The starting design is a 67-residue minibinder with three helices, set against the gliding motility lipoprotein GldH from Apibacter. The target sequence may represent just one domain of that protein.

Target: MKKIVSFFILVTFLSQCKNNYEFSEVKNINNTWLKTDTLKFNVKIKNPQEKKNINFIVRNNNEYPFMNIYFFVQIKKGDTIIQKMDTVNYNLSDVTGKWLGKGMGEVKEIYYRYKENFSFPKEGDYTISIVQGMRKDTLVGIEDFGVSIE

Starting binder: SEEEEEKLAELLYDALKKAYEKRGIIPRKGFKKLVKMLKQLFKPAGISEKEFEKRFEAAQKRLEENQ

Structure prediction before any mutation:
Amino acid sequence: MKKIVSFFILVTFLSQCKNNYEFSEVKNINNTWLKTDTLKFNVKIKNPQEKKNINFIVRNNNEYPFMNIYFFVQIKKGDTIIQKMDTVNYNLSDVTGKWLGKGMGEVKEIYYRYKENFSFPKEGDYTISIVQGMRKDTLVGIEDFGVSIE
Amino acid sequence: SEEEEEKLAELLYDALKKAYEKRGIIPRKGFKKLVKMLKQLFKPAGISEKEFEKRFEAAQKRLEENQ
Repeated sequence: MKKIVSFFILVTFLSQCKNNYEFSEVKNINNTWLKTDTLKFNVKIKNPQEKKNINFIVRNNNEYPFMNIYFFVQIKKGDTIIQKMDTVNYNLSDVTGKWLGKGMGEVKEIYYRYKENFSFPKEGDYTISIVQGMRKDTLVGIEDFGVSIE
Repeated sequence: SEEEEEKLAELLYDALKKAYEKRGIIPRKGFKKLVKMLKQLFKPAGISEKEFEKRFEAAQKRLEENQ
């Protein structure tokens, strides 16, 4: 009796520890990303008193022709700009051209820390907007782009 | 010597890192050709390309941990 109750308590505790993401969404780009395509992530912030880490998830294939990738990033709440347009540059490969992402087959996945300990000023709905900044009308080789907040 | 081989691998890493850190868009195929060319220039006589690649990977890992 006591051993069974202790097992259920432990399992319940472990299940509670698995809910670390406040937001997570991945959008399928399907290998073709126009410079005019803005990815928009609608994020609900429930605990603005807690600082948040904002991560980007990128999945590339072997057709991607560059070693790095630029993004233009903006964060808004309604019409209010929370983060002015930000330009970031991330490496998809190391200095030898080996993909830094992980995965089986040709598609590789990598996480980038965009913001650490970021403060959302209020509870509510935010829009995180992403545009590719590779100076290509059509960028080939990106399968998916995602945002997670923890 | 092993010490000389390690130093040459570190110099190769430093050269590649400087080229890679230039601001801008970096074409992958062209940069991989640069890597191949510089490996030939920096590899000491008497060791295989495979062995020098291992030296380079070790230097890369060590030097990137200081970043």

The loop after the binder's first helix lies along the target's stretch from Pro65 to Asn68. In that loop, Gly24 and Ile26 make backbone hydrogen bonds, while Ile25 rests against target Phe66, Tyr70, Met134 and Arg135. Binder Tyr20 and Arg28 flank the loop, and Tyr13, Phe56 and Gln60 meet target residues Asp94 to Thr96.

The structures and binding effects described here are a model's presumably reasonable guesses, and none has been measured. Every edit is made in the binder, and each design is built on and compared with the incumbent, the best design so far.

Is binding lost with Glu4 to Leu and Ile26 to Thr?

Prediction: Yes, binding declines sharply. Glu4, in the first helix, has no lasting contact with the target, whereas Ile26 packs against target Met67 and Asn68. A smaller, more polar threonine may fill that spot poorly, but the model cannot place this design reliably, and neither edit is tested alone.

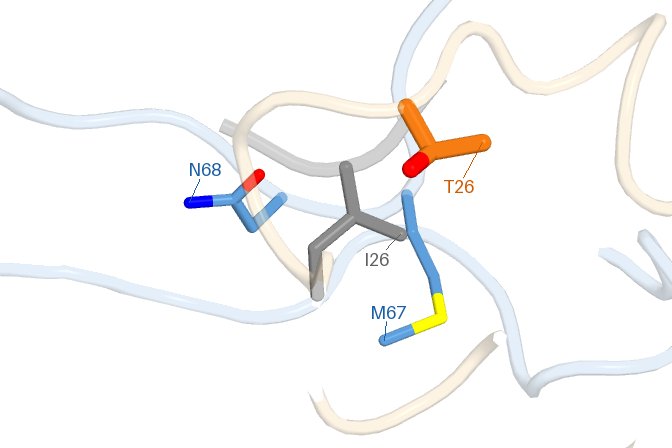
Ile26 to Thr beside target Met67 and Asn68, with the old side chain gray, the new one orange and target residues blue. Dashes in these pictures mark polar contacts in a single prediction; some don't hold up in repeat predictions, and the text doesn't count them.

Would you expect Lys39 to Arg to help this binder engage the target?

Prediction: No, it should hinder engagement severely. The edit preserves a positive charge at a second-helix position with no steady hold on the target, yet the binding arrangement becomes uncertain. The contacts offer no explanation.

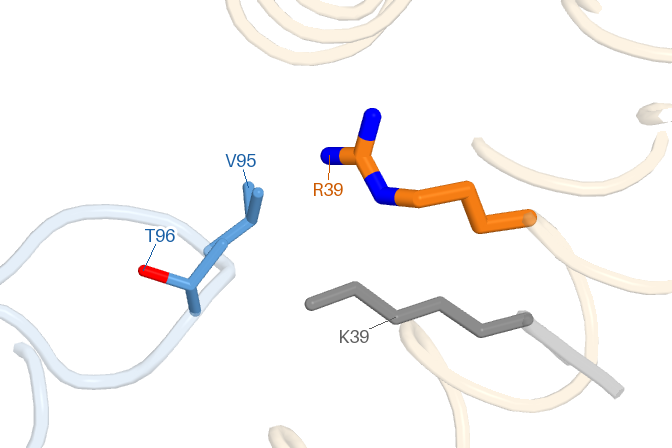
Lys39 to Arg, shown with target Val95 and Thr96.

Is binding to the target diminished in the Glu57 to Lys variant?

Prediction: Yes, greatly diminished, and no dependable arrangement emerges. Glu57 sits in the third helix without a stable target contact. Reversing its charge could disturb the binder's own electrostatics or its approach to the target, though that is conjecture.

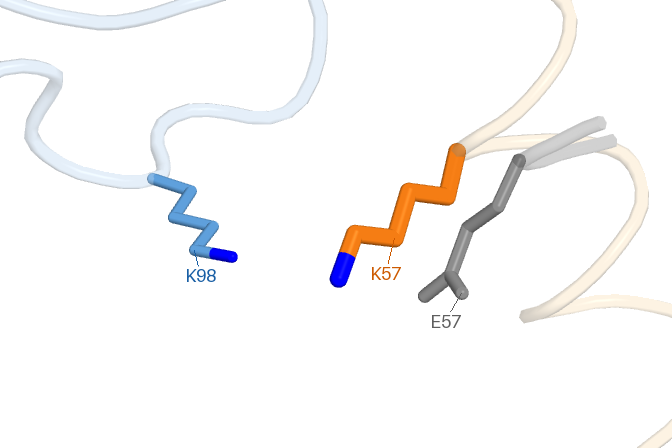
Glu57 to Lys, overlaid on the earlier design's pose, with target Lys98.

What happens to affinity for the target when Ile26 to Thr and Lys32 to Ala are introduced together?

Prediction: Affinity falls steeply, and again the model cannot settle on a placement. Lys32, in the second helix, only grazes target Thr96 and Gly97. Thr26 has now appeared in two weaker designs, which casts suspicion on it without isolating it.

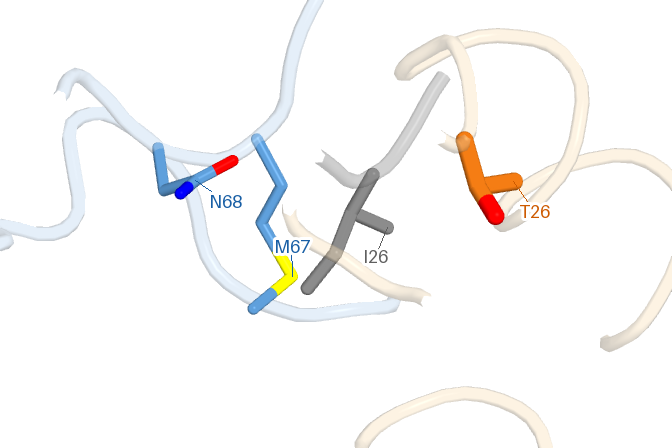
Ile26 to Thr next to target Met67 and Asn68.

Does binding survive Pro27 to Asp, Phe31 to Met, Lys32 to Ala and Phe56 to Val intact?

Prediction: Yes, and it improves. Met31 packs against target Val95, where Phe31 leaned on target Met67. Ala32 forms a backbone-to-backbone hydrogen bond with target Val95 and packs on Thr96, and binder Val35 also reaches Val95. Val56 largely gives up the phenylalanine's contact with target Thr96, while Asp27 touches the target as lightly as the proline did.

Smaller side chains may let the second helix settle closer to this target loop, offsetting contacts lost by binder Tyr13 and Tyr20. No single edit can take the credit, and all four carry forward in the new incumbent.

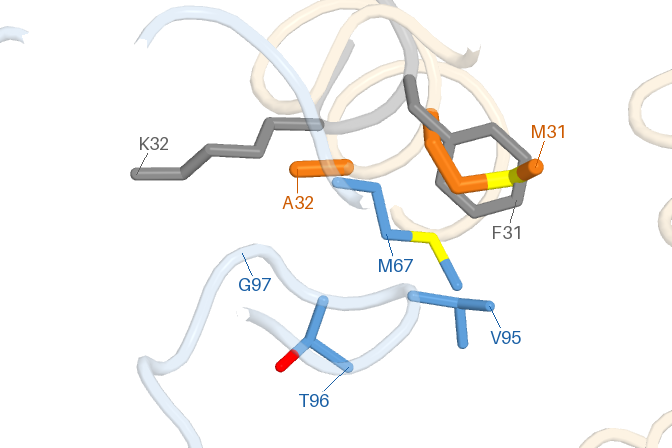
Lys32 to Ala and Phe31 to Met, with target Met67, Val95, Thr96 and Gly97.

Would a variant with Gly24 to Arg, Ile25 to Val, Ile26 to Val and Arg28 to Lys bind less well than the incumbent?

Prediction: Yes, less well. Val26 and Lys28 preserve their predecessors' contacts, but the shorter Val25 no longer reaches target Tyr70 or Arg135. Arg24 packs on target Tyr70 instead of hydrogen bonding to it, and brings a positive charge close to target Arg135. Repulsion and thinner packing are both plausible causes.

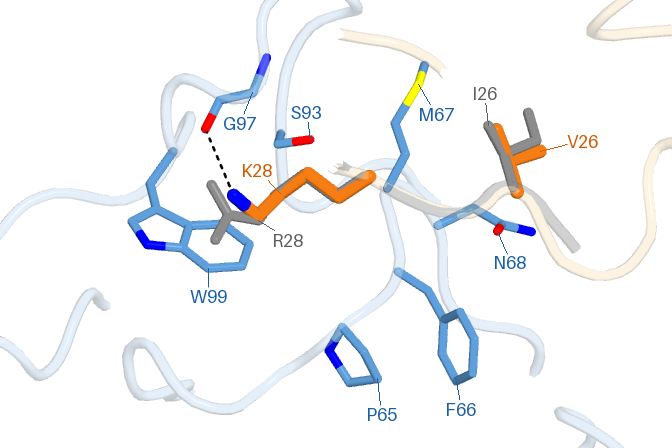
Arg28 to Lys and Ile26 to Val, with target Pro65 to Asn68, Ser93, Gly97 and Trp99.

Is binding lost with Ile25 to Asp and Ile26 to Thr?

Prediction: Yes, binding declines. Asp25 merely brushes target Phe66 and Arg135, where isoleucine packed broadly. Thr26 holds on to target Met67 but lets go of Asn68, and binder Gly24 loses its hydrogen bonds to target Asn68 and Tyr70. The loop appears to loosen, despite some added packing elsewhere.

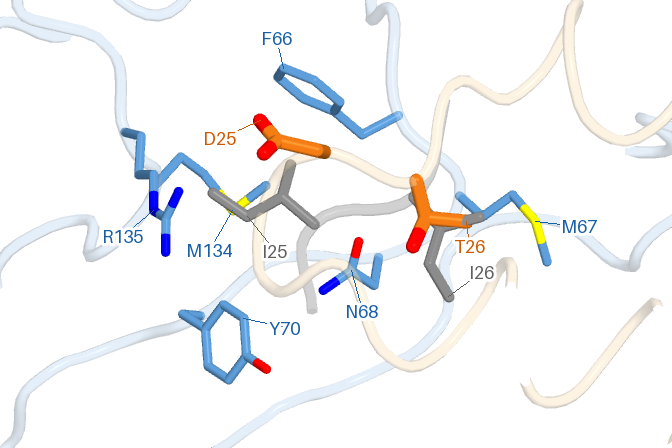
Ile25 to Asp and Ile26 to Thr, with target Phe66, Met67, Asn68, Tyr70, Met134 and Arg135.

Would you expect Arg23 to Ser and Ile25 to Asp to help the binder engage the target?

Prediction: Yes, they should help. With Ile26 in place, Asp25 packs against target Phe66, Met134 and Arg135 and hydrogen bonds to the Arg135 backbone, although the loop loses its contacts with target Tyr70. Position 23 has no steady contact before or after. Removing a positive charge and adding a negative one may suit the neighborhood of target Arg135, but the edits' shares cannot be separated. Both join the incumbent.

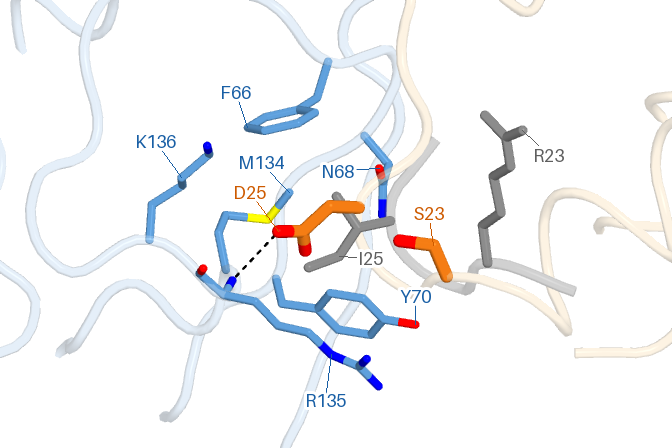
Ile25 to Asp and Arg23 to Ser, with target Phe66, Asn68, Tyr70 and Met134 to Lys136.

Is binding diminished in the variant with Tyr20 to Phe, Asp27 to Asn, Arg28 to Asn and Val35 to Ala?

Prediction: Yes, heavily, leaving no trustworthy model of the complex. Phe20 lacks the hydroxyl for a hydrogen bond to target Asn91, and Ala35 offers less to pack against target Val95. Asn28 is probably too short to span target Phe66, Ser93, Gly97 and Trp99 as arginine does. Any of these could contribute.

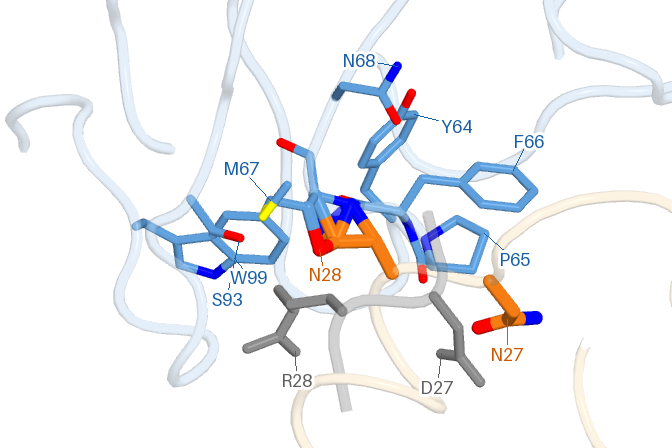
Arg28 to Asn and Asp27 to Asn, with target Tyr64 to Asn68, Ser93 and Trp99.

What happens to affinity when Asp27 to Glu and Met31 to Ile are introduced?

Prediction: Affinity falls. The longer Glu27 gains packing on target Phe66, but Ile31 retains only target Val95, whereas methionine touches Met67 as well in the incumbent. Binder Tyr20 also slips off target Met67, and binder Gln60 loosens from target Asp94 and Val95. A branched side chain at 31 may fit this space less readily than a flexible one.

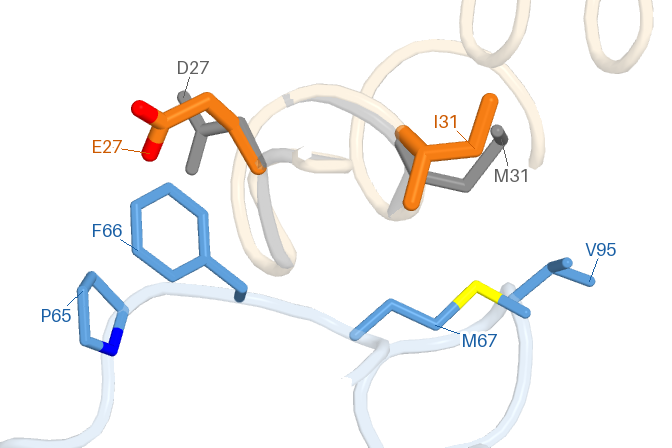
Asp27 to Glu and Met31 to Ile, with target Pro65, Phe66, Met67 and Val95.

Does binding survive Gly24 to Leu, Ile26 to Arg, Arg28 to Val and Gln60 to Glu intact?

Prediction: No, it weakens drastically, and the binder's position is left in doubt. All four original residues hydrogen bond to the target. Leu24 may restrict the loop, Arg26 puts charge at a packing site, Val28 lacks reach, and Glu60 places an acid by target Asp94. The blame cannot be divided among them.

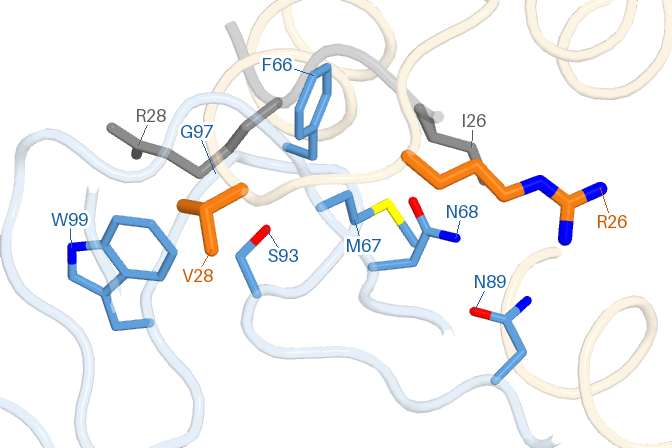
Arg28 to Val and Ile26 to Arg, overlaid on the earlier pose, with target Phe66 to Asn68, Ser93, Gly97 and Trp99.

Would a variant with Asp25 to Tyr, Ile26 to His, Asp27 to Met and Gln60 to Asn bind less well than the incumbent?

Prediction: Yes, far less well, with no convincing fit to inspect. Rings at 25 and 26 may crowd the loop where it meets target Phe66 to Asn68. The shorter Asn60 might also miss the backbone of target Val95, to which glutamine hydrogen bonds.

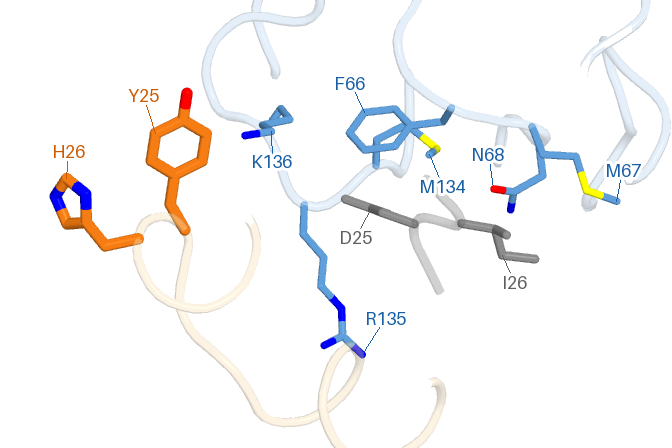
Ile26 to His and Asp25 to Tyr, overlaid on the earlier pose, with target Phe66 to Asn68 and Met134 to Lys136.

Is binding lost with Pro44 to Ala?

Prediction: No, binding is gained. Neither residue makes steady contact with the target, so the interface does not account for the result. Proline lacks the backbone NH that helices use for hydrogen bonding, and alanine may therefore steady the second helix. Ala44 becomes part of the incumbent.

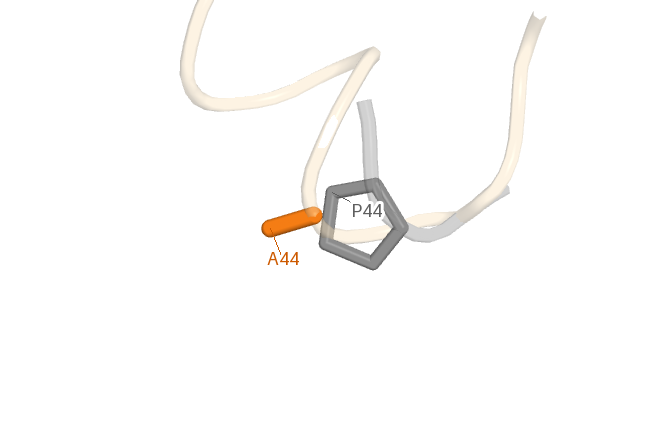
Pro44 to Ala, with no target residue near enough to be drawn.

Would you expect Ile26 to Met to help this binder engage the target?

Prediction: No, it should hinder engagement badly. Met26 reproduces isoleucine's contacts with target Met67 and Asn68, but binder Gly24 loses its hydrogen bond to Asn68, while binder Arg28 adds packing on Met67. These modest shifts do not fully explain so large a drop. Isoleucine's particular shape may hold the loop in a way that hydrophobicity alone cannot.

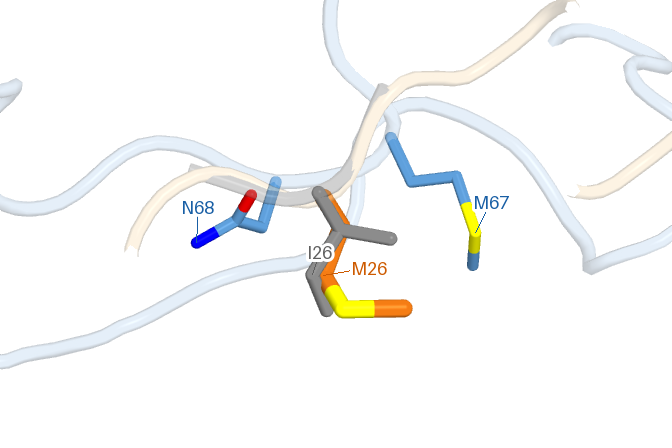
Ile26 to Met against target Met67 and Asn68.

Is binding to the target diminished in the Glu64 to Asp variant?

Prediction: No, it is enhanced. Glu64, in the third helix, scarcely reaches target Asn91, whereas Asp64 hydrogen bonds to it. The binder's terminal Gln67 also gains a hydrogen bond to target Asn89. The shorter side chain seems to present the same acidic group in a better position, and the incumbent now includes it.

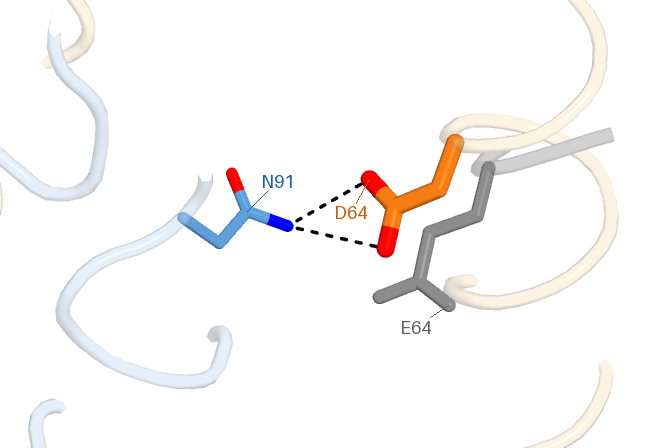
Glu64 to Asp beside target Asn91.

What happens to affinity when Gln67 to His is introduced into the binder?

Prediction: Affinity holds roughly steady. Histidine makes only glancing contact with target Asn89, so glutamine's hydrogen bond there appears dispensable. With no clear gain, the incumbent keeps Gln67.

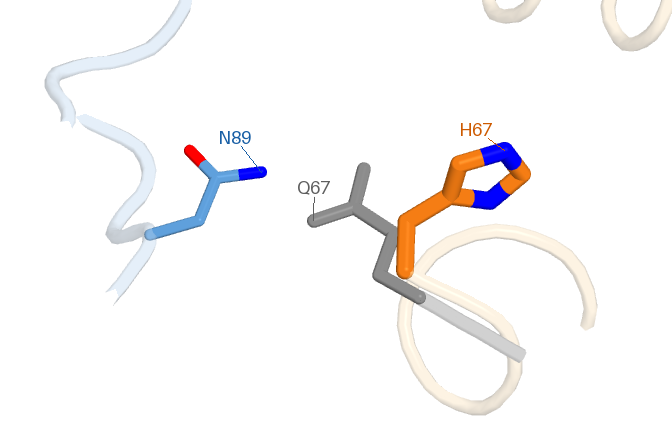
Gln67 to His beside target Asn89.

Does binding survive Ile26 to Val, Asp27 to Phe, Gln60 to Trp and Gln67 to Glu intact?

Prediction: No, it weakens greatly, and the model finds no secure placement. Val26 trims the side chain lying against target Met67 and Asn68, while Phe27 and Trp60 add bulk near target Phe66 and Val95 respectively. Crowding is possible, but the cause stays unresolved.

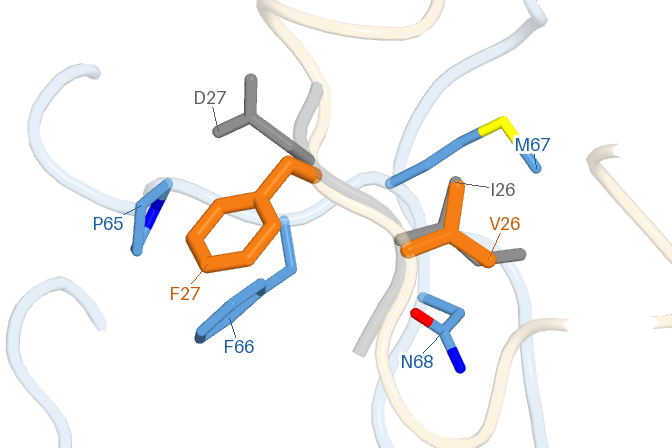
Ile26 to Val and Asp27 to Phe, with target Pro65 to Asn68.

Would the variant with Gln67 to Glu alone bind less well than the incumbent?

Prediction: Yes, less well. Glu67 loses contact with target Asn89, although binder Met31 picks up packing on target Met67. Histidine also gave up the Asn89 hydrogen bond, with little predicted cost, so the added negative charge near binder Asp64 and the chain's end is a likelier reason.

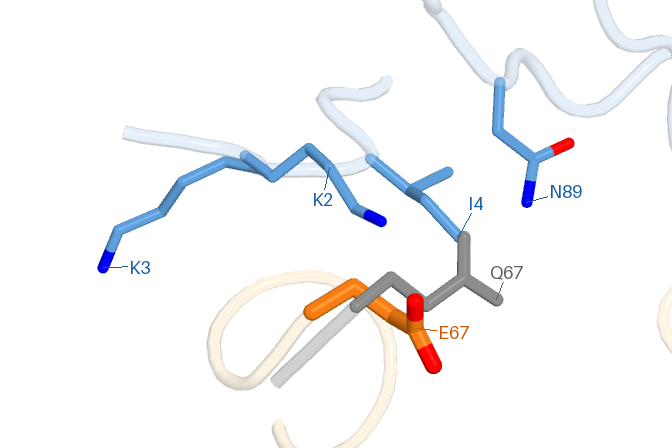
Gln67 to Glu, with target Lys2, Lys3, Ile4 and Asn89.

Is binding lost with Asp27 to Ser and Arg28 to Tyr?

Prediction: Yes, binding declines markedly. Ser27 remains at the fringe of the interface. Tyr28 packs against target Pro65 to Met67, Gly97 and Trp99, but lacks arginine's contact with Ser93 and its hydrogen bond to the Gly97 backbone. Binder Asp64 and Gln67 lose their hydrogen bonds too, though Tyr20 gains one to target Asn91. The ring may shift the whole binder, but Ser27 could share responsibility.

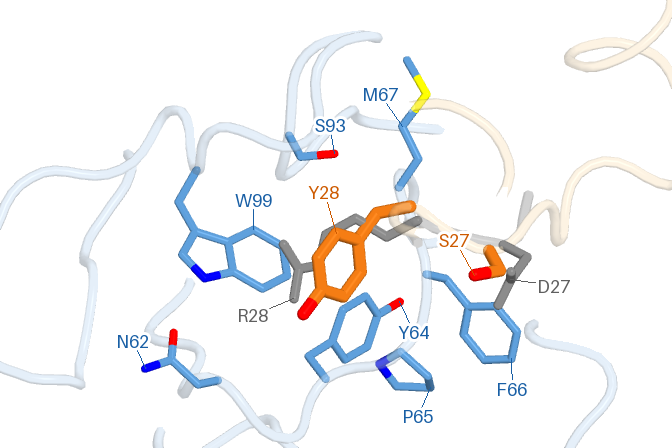
Arg28 to Tyr and Asp27 to Ser, with target Asn62, Tyr64 to Met67, Ser93 and Trp99.

The best design overall carries Arg23 to Ser, Ile25 to Asp, Pro27 to Asp, Phe31 to Met, Lys32 to Ala, Pro44 to Ala, Phe56 to Val and Glu64 to Asp. It is predicted to bind far better than the starting design, and its interface is modelled with confidence.

Final binder: SEEEEEKLAELLYDALKKAYEKSGDIDRKGMAKLVKMLKQLFKAAGISEKEFEKRVEAAQKRLDENQ

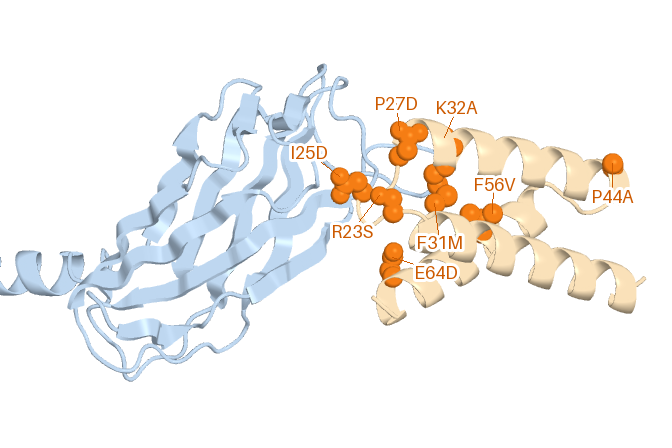
The whole final complex, with the target pale blue, the binder pale orange and side chains that differ from the start shown as orange spheres.

The predictions favor a binder loop that follows the target's backbone from Pro65 to Asn68, supported by binder Tyr20 against target Met67. That loop does best with glycine at 24 and isoleucine at 26, and with aspartate at 25 facing target Arg135, in the company of Ser23. Position 28 seems to need a long hydrogen-bond donor such as arginine, able to lie along target Phe66 and Trp99 and reach the Gly97 backbone.

Around target Val95, the favored binder has flexible Met31, small Ala32 and hydrophobic Val35, with Gln60 hydrogen bonding to the target backbone. A short acid at binder position 64 suits target Asn91, glutamine or histidine serves at the binder's end, and alanine is preferred to proline at 44.

The predictions argue against replacing Ile26, against an acid at binder position 67 and, less certainly, against a positive charge at 24 or a short or aromatic side chain at 28. They also favor leaving Lys39 and Glu57 alone, even though neither holds the target directly.